The target was chloroplast translation initiation factor IF-1, with the sequence MKKQNLIDMEGIVTESPPNAMFRVCLDNGCQVPTHISGKIRRNYVRILPGDRVKVELSPYDLTKGRITYRFRNKRTSGTQQ

The starting binder was an antibody Fv, with the sequences VH: EVQLVQSGAEVKKPGASVKVSCKASGYTVTDHPTHWVRQAPGQGLEWMGRIRFDSGGTNYAQKFQGRVTMTRDTSISTAYMELSRLRSDDTAVYYCARDGFDYWGQGTLVTVSS VL: QSVLTQPPSVSEAPRQRVTISCSGSSSNFENQIVHWYQQLPGKAPKLLIYYNSYRDAGVSDRFSGSKSGTSASLAISGLQSEDEADYYCAAQSFFSPRVVFGGGTKLTVL

Modelled complex:
Amino acid sequence: MKKQNLIDMEGIVTESPPNAMFRVCLDNGCQVPTHISGKIRRNYVRILPGDRVKVELSPYDLTKGRITYRFRNKRTSGTQQ
Amino acid sequence: EVQLVQSGAEVKKPGASVKVSCKASGYTVTDHPTHWVRQAPGQGLEWMGRIRFDSGGTNYAQKFQGRVTMTRDTSISTAYMELSRLRSDDTAVYYCARDGFDYWGQGTLVTVSS
Amino acid sequence: QSVLTQPPSVSEAPRQRVTISCSGSSSNFENQIVHWYQQLPGKAPKLLIYYNSYRDAGVSDRFSGSKSGTSASLAISGLQSEDEADYYCAAQSFFSPRVVFGGGTKLTVL
């Protein structure tokens, strides 16, 4: 794959500490430190604990994930059987 | 506050089954799968499996495949782990934990003795 | 089968620093994420460190985690008697809900 072989995963925000680093528990169970994307910031989207988010991860830079999307209905994909 | 509260200690004979419950509060259970981990006396932690509340989907450790059944009742925020055909080496403390392992239940001692 | 190797025990004097190692037996340990847990006698495990090096909320900055290629370490500085416990590493990949625990390390503060 090219250098943009990014991994998109979903998870639930568990913490929103003062430094704008959001803790997300991904659906695979991995807790990941994340920051918000420019798109999230530009659209004034607030990220709160309990929100379901999409997280972008780079296998070449595992220091943090990046929140790229907040699902409006936090039960849409996680609550269906 | 997030809590996981487990059912009380059990004493079983070999060949029996045990079902341990784990009631969650303080969070939306459909957002956080539940894991089960056991610890034999004087031994380390051993992952048994995970169940999702949203789908009921399970993933079991190979060692327990065929003997473990994990279920849930979303309406009462409770997960269950049932282990069948018990042997004496199944004597352990059984823990539930929320996905991410940031919160654990208090543990349930299951003793298997004749 | 995957195994995480930890020393069975470590000991150190009060106010000193100790490290606890964790190494994987599988060739793909470099791609796994390591977490650390403290288990006080008679208690459930408590999350200390997630994602190699990030402290859980409320965990003292005396605890730090690190990971390089083939191994991970938990360091505890300013040792106190309350730190006597068993310490477990755990490894997880992005592609599976499965978790592998290390064998545990008993810490004694002399």

The site lay mainly on the target's strands, around the stretch from Arg23 to Pro33, flanked by Ile7 to Glu15 and Leu57 to Thr63. Each chain is numbered sequentially, without an antibody numbering scheme. Binder residues are marked heavy or light, and unmarked residues belong to the target. Nothing here was measured: every structure and outcome is a prediction. Each mutant was made from, and compared with, the best design so far, called the template.

The first mutant carried heavy D31E in CDR-H1. The starting design could not be placed reliably on the target, so heavy Asp31 had no known partners. The change ranked lower. The mutant's placement was also uncertain, leaving no contacts to explain the result.

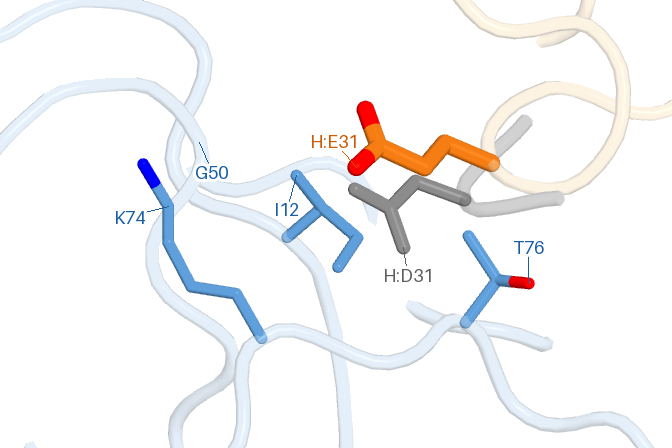
Heavy D31E near Ile12, Lys74 and Thr76, with the old side chain gray, the new one orange and target residues blue. Throughout, dashed lines are the polar contacts of just the one model drawn; a bond that most other predictions lack is treated as absent in the text.

Light F94V replaced a phenylalanine in CDR-L3, likewise without known partners. The modelled interaction got stronger, and this mutant became the template. The Fv now had a defined position, with light Val94 resting against Cys30 and making a backbone hydrogen bond to Asn28. The smaller side chain may have let the loop settle against the target.

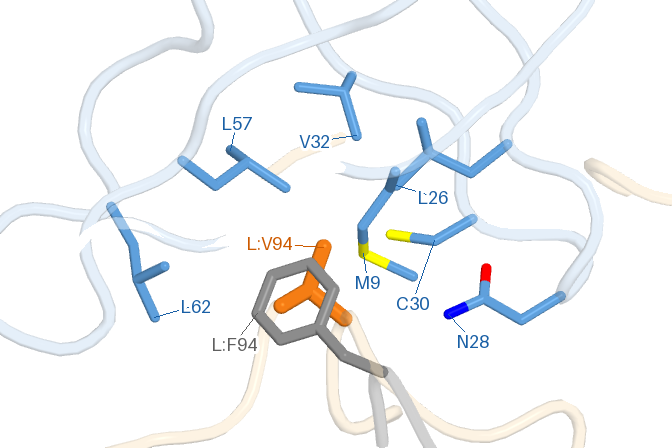
Light F94V with Leu26, Asn28, Cys30 and Leu57.

In the same loop, light S96P altered a serine that only grazed Asn28. This mutant ranked far lower and could no longer be placed with confidence. Proline restricts the backbone and lacks an amide hydrogen, either of which could have disturbed CDR-L3.

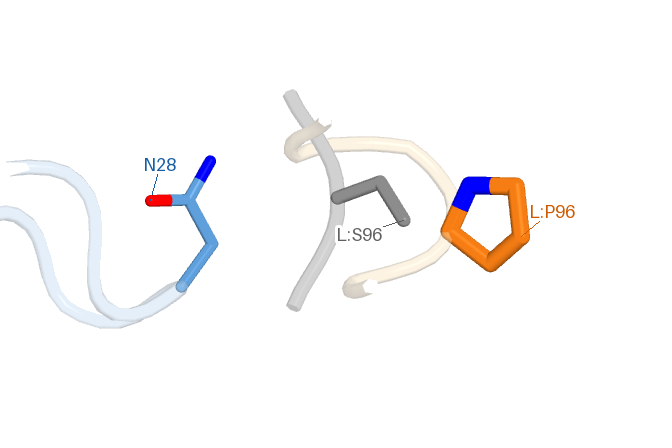
Light S96P beside Asn28, with the mutant overlaid on the template's pose.

Heavy Asp102, in CDR-H3, hydrogen-bonded to Gln31 and was changed by heavy D102P. The change was expected to hurt, and the binding position became uncertain. Proline's side chain cannot make that bond, and its ring may also have strained the loop.

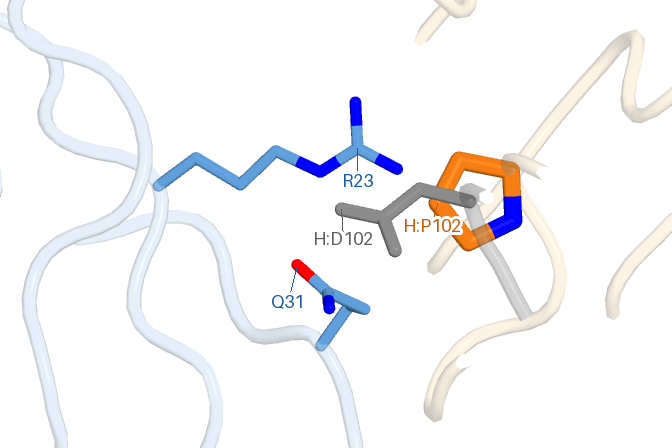
Heavy D102P with Arg23 and Gln31.

Heavy D102E lengthened the same Gln31 partner by one methylene group. The ranking was essentially unchanged, and the template was retained. The glutamate kept the hydrogen bond, leaned on Gln31 and formed a salt bridge with Arg23. Other contacts appeared, but heavy Arg52 lost its bond to the Asp27 backbone, so gains and losses may have cancelled.

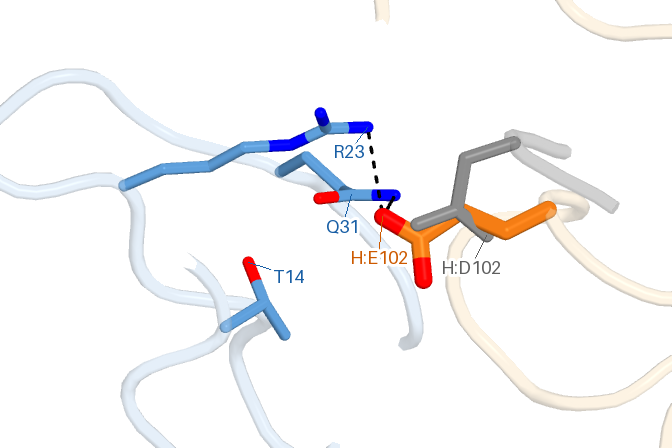
Heavy D102E with Thr14, Arg23 and Gln31.

Heavy D99Q neutralized a CDR-H3 aspartate lying against Cys25 and Gly29. It ranked higher and was carried forward. The glutamine preserved both contacts and added hydrogen bonds to the backbone of Leu26 and Asp27, while light Ile33 met Cys30. Those bonds may have helped, as may the removal of a negative charge near Asp27.

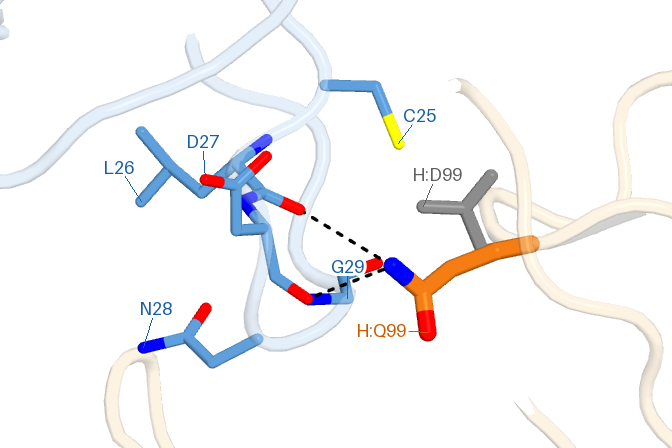
Heavy D99Q beside the target segment from Cys25 to Gly29.

Light Tyr51, in CDR-L2, touched Cys30, Val32, Pro33, Leu62 and Thr63 and hydrogen-bonded to the Leu62 backbone. With light Y51M, the modelled interaction became much weaker. No dependable placement remained. A flexible methionine probably could not replace a broad ring that both covered nonpolar surface and carried a hydroxyl.

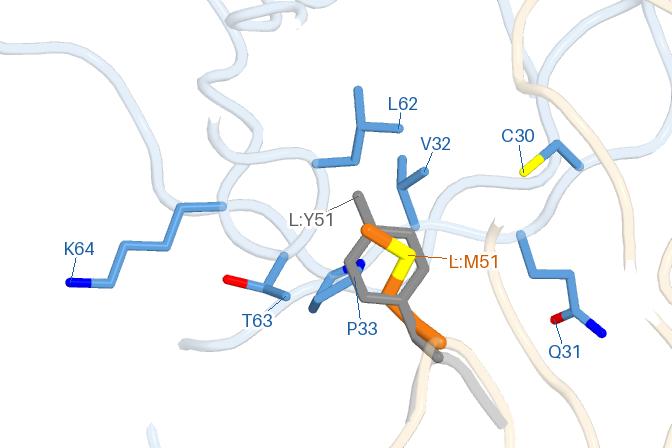
Light Y51M with Cys30, Val32, Pro33, Leu62 and Thr63.

Light Q92I put a branched hydrocarbon in place of a CDR-L3 glutamine that contacted Cys30. The mutant ranked lower. Isoleucine still touched Cys30, and new contacts formed with Gln31, but light Val94 left Cys30 and light Phe95 left Met9. Branching near the backbone may have displaced the rest of the loop.

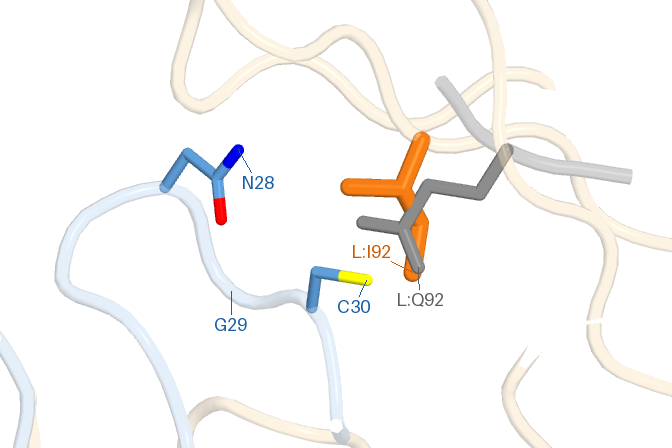
Light Q92I with Asn28, Gly29 and Cys30.

Heavy H32F changed a CDR-H1 histidine that lay against Ile12. This was expected to help greatly, and the mutant became the template. Phenylalanine spanned Ile12, Thr14 and Cys25, and heavy Asp31 gained a salt bridge with the target's Arg52, although light Val94 lost its bond to Asn28. The larger, less polar ring probably suited this mostly nonpolar strand surface.

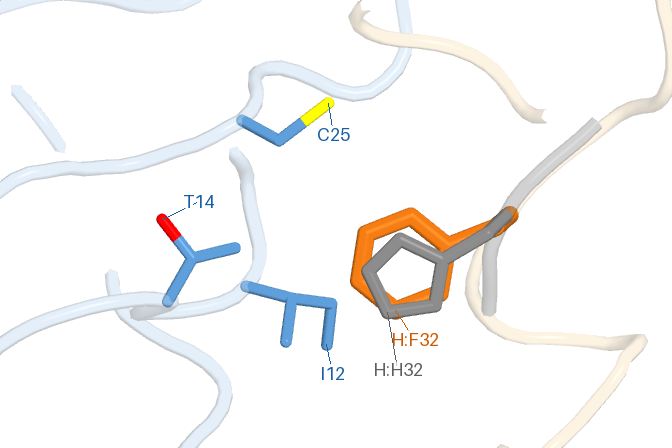
Heavy H32F with Ile12, Thr14 and Cys25.

Light S96P was then made in the new template, where the serine still just brushed Asn28. It ranked far lower here too. The proline made no lasting contact, and despite some gains elsewhere, the heavy chain lost contacts with Cys25, Asp27 and the target's Arg52. Such distant effects suggested that this position mattered through the shape of the loop.

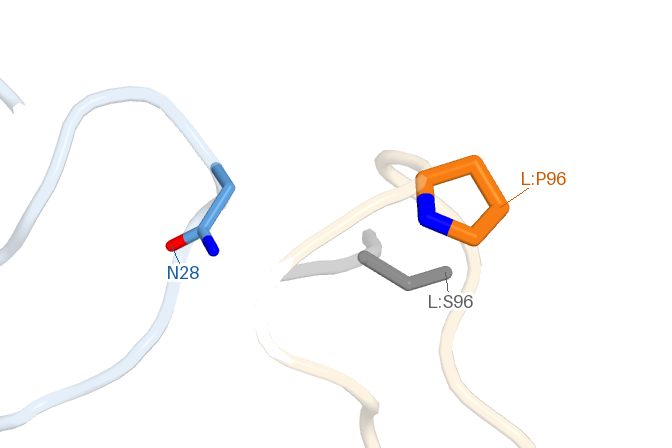
Light S96P beside Asn28.

The next mutant combined heavy P33A and Q99R with light I33V and V94F. Heavy Pro33 had no stable partner, and heavy Gln99 engaged Cys25, Leu26, Asp27 and Gly29. Light Ile33 touched Cys30, while light Val94 skimmed Met9, Leu26, Asn28, Cys30 and Leu57. The modelled interaction got much weaker. Yet heavy Arg99 formed a salt bridge with Asp27, and light Phe94 made broad nonpolar contact. Heavy Arg50 lost the Asp27 backbone and light Phe95 lost Met9, so the larger residues may have crowded their neighbours, but no single change could be blamed.

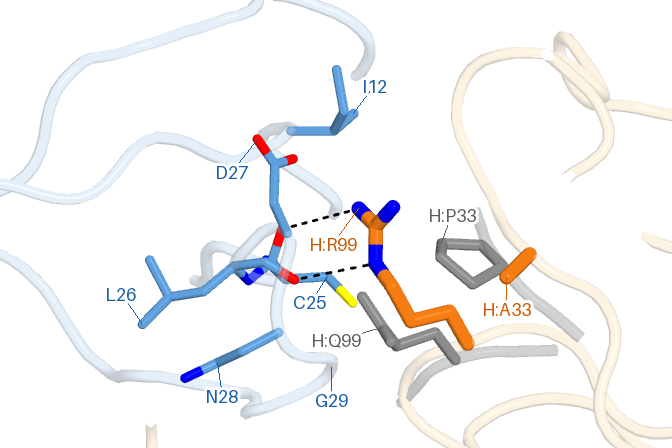
Heavy Q99R and P33A with Ile12, Cys25, Asp27 and Gly29.

Light Y51E substituted an acid for the tyrosine lying across Cys30, Val32, Pro33, Leu62 and Thr63. This was expected to hurt severely, and the Fv had no reliable position. Burying a carboxylate on that largely nonpolar patch was probably costly, in addition to losing the ring.

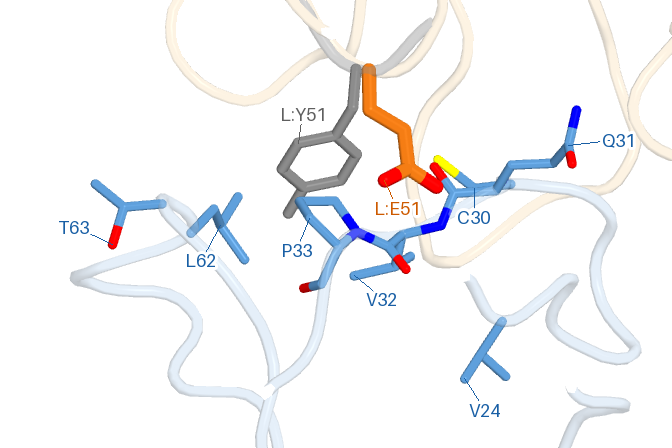
Light Y51E with Cys30, Val32, Pro33 and Leu62, overlaid on the template's pose.

Heavy F32V, G100S and D102E were made together with light D56I. Heavy Phe32 covered Ile12, Thr14 and Cys25, heavy Gly100 bonded through its backbone to Gln31, and heavy Asp102 lay at the edge of Arg23 and Gln31. Light Asp56 paired with Arg23 while sitting near the like charge of Glu15. The combination ranked far lower. The Fv shifted, heavy Val32 had no consistent contact, and light Ile56 could not keep the salt bridge. New bonds from heavy Ser100 to Gly29 and Gln31, and from heavy Glu102 to Arg23, did not compensate. Losing the aromatic ring was one plausible cause, though it was not isolated.

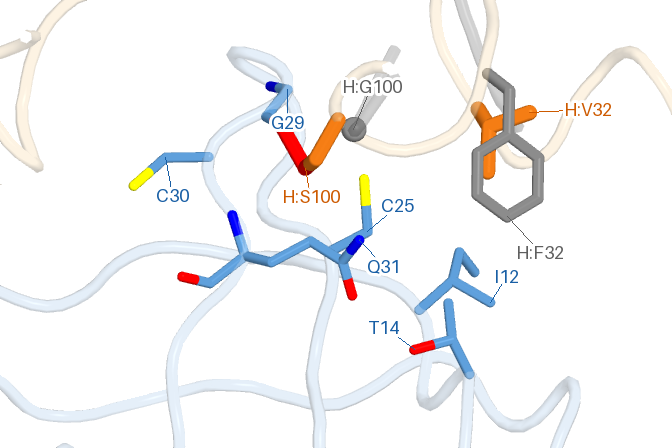
Heavy G100S and F32V with Ile12, Thr14, Cys25, Gly29 and Gln31.

Light Y51M was repeated in this template, whose tyrosine made the same contacts from Cys30 to Thr63. Again the modelled interaction was much weaker. This time the methionine could be placed, against Gln31, Val32, Pro33 and Thr63, but it missed Cys30 and Leu62. The tyrosine's reach and its hydrogen bond to the Leu62 backbone thus appeared important.

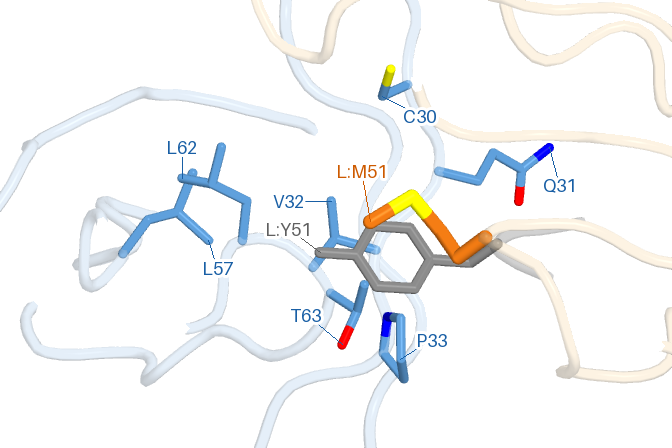
Light Y51M with Gln31, Val32, Pro33, Leu62 and Thr63.

Light V94F, on its own, restored the original phenylalanine where valine lightly touched Met9, Leu26, Asn28, Cys30 and Leu57. The mutant ranked far lower. The ring met Leu57 and Leu62 and the backbone bonded to Asn28, but light Phe95 lost Met9 and heavy Asp31 lost its salt bridge. As before, bulk here seemed to gain local contacts at the expense of the overall fit.

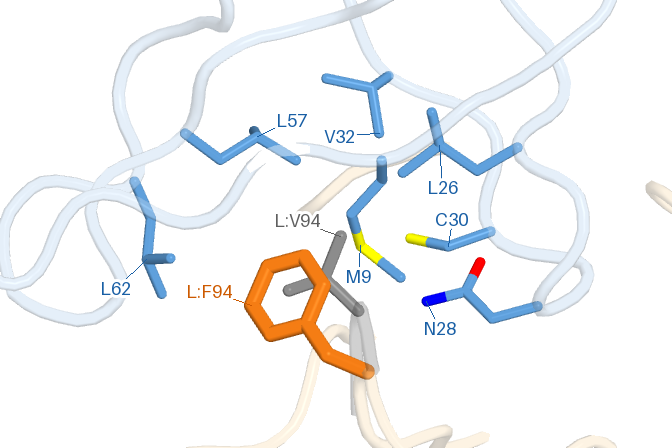
Light V94F with Met9, Asn28, Cys30, Leu57 and Leu62.

Light D56E extended the CDR-L2 aspartate that paired with Arg23 near Glu15. The change was expected to hurt. The salt bridge survived, and the contacts offered no clear explanation.

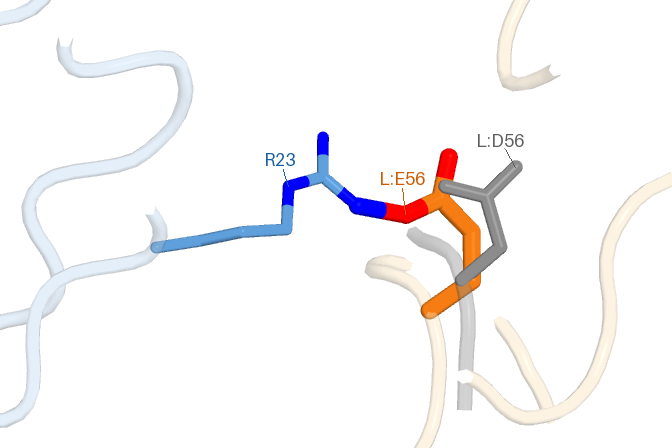
Light D56E with Arg23.

Heavy R50Y was combined with light Y50L, Y51F and D56I. Heavy Arg50 had bonded to the Asp27 backbone, and light Tyr50, a framework residue, had rested on Arg23 and Gln31. Light Tyr51 had covered the patch around Val32 and Leu62, and light Asp56 had paired with Arg23. The modelled interaction weakened sharply, and no trustworthy placement was found. Several polar anchors were removed at once, so the role of the light Tyr51 hydroxyl could not be separated.

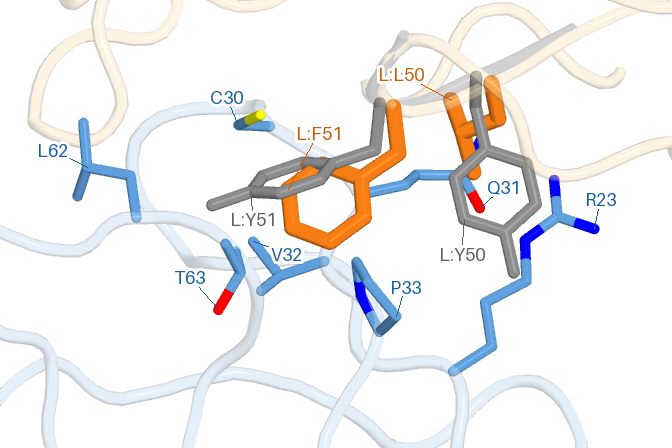
Light Y51F and Y50L with Arg23, Gln31, Val32 and Leu62, overlaid on the template's pose.

Heavy Q99L was made alongside light N31R, I33V and A57K. Heavy Gln99 had touched Cys25 and Gly29 and bonded to the backbone of Leu26 and Asp27. Light Asn31 had no regular partner, light Ile33 contacted Cys30, and light Ala57 grazed Glu15 and Arg23. This mutant ranked higher and became the template. Heavy Leu99 retained only Cys25, and the three new light-chain residues made marginal contacts. Heavy Arg50 released Asp27, but heavy Arg52 bonded to Asn28, light His35 met Cys30 and light Tyr50 bonded to Arg23. The gain may have come from this resettling and could not be assigned to one change, though the glutamine's hydrogen bonds were evidently dispensable here.

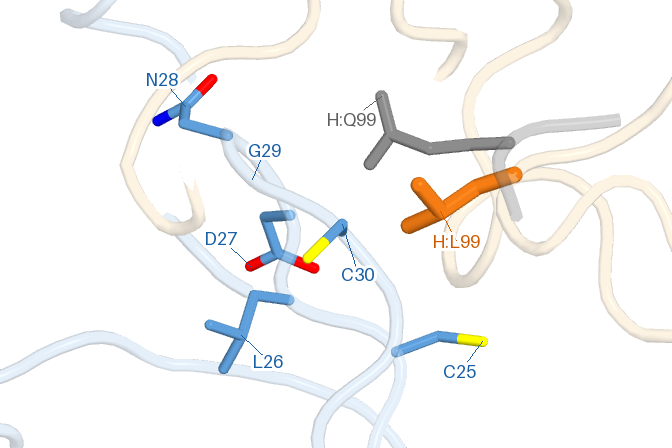
Heavy Q99L with Cys25, Leu26, Asp27 and Gly29.

That mutant was the best overall, carrying heavy H32F and D99L and light N31R, I33V, F94V and A57K. It ranked far higher than the start, with moderate confidence in its predicted interface. Its sequences were VH: EVQLVQSGAEVKKPGASVKVSCKASGYTVTDFPTHWVRQAPGQGLEWMGRIRFDSGGTNYAQKFQGRVTMTRDTSISTAYMELSRLRSDDTAVYYCARLGFDYWGQGTLVTVSS VL: QSVLTQPPSVSEAPRQRVTISCSGSSSNFERQVVHWYQQLPGKAPKLLIYYNSYRDKGVSDRFSGSKSGTSASLAISGLQSEDEADYYCAAQSVFSPRVVFGGGTKLTVL

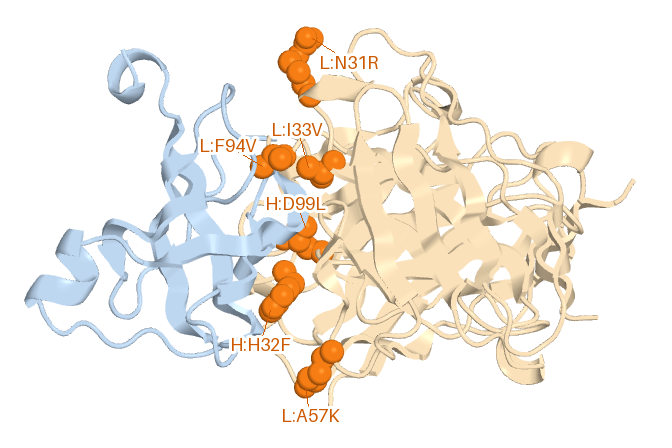
The final complex, with the target pale blue, the binder pale orange and side chains that differ from the start as orange spheres.

The predictions favored a binder that covered the target's nonpolar patches with well-fitted side chains. These were phenylalanine at heavy 32 over Ile12, Thr14 and Cys25, and tyrosine at light 51 over Cys30, Val32, Pro33 and Leu62. In CDR-L3, a compact valine at light 94 was preferred beside light Phe95, which lay across Ile7, Met9, Leu57, Pro59 and Leu62. At heavy 99, the better designs had an uncharged side chain against Cys25.

Polar contacts bordered these patches. Aspartate ranked above glutamate at light 56 and heavy 31, the positions that finally paired with the target's Arg23 and Arg52. Light Tyr50 also held Arg23, while heavy Gly100, light Val94 and light Ser96 made backbone bonds to Gln31, Cys30 and Asn28, respectively. The predictions disfavored proline at light 96 or heavy 102, phenylalanine at light 94, isoleucine at light 92, and methionine or glutamate at light 51. Extra local contacts were not enough when the rest of the modelled interface lost its fit.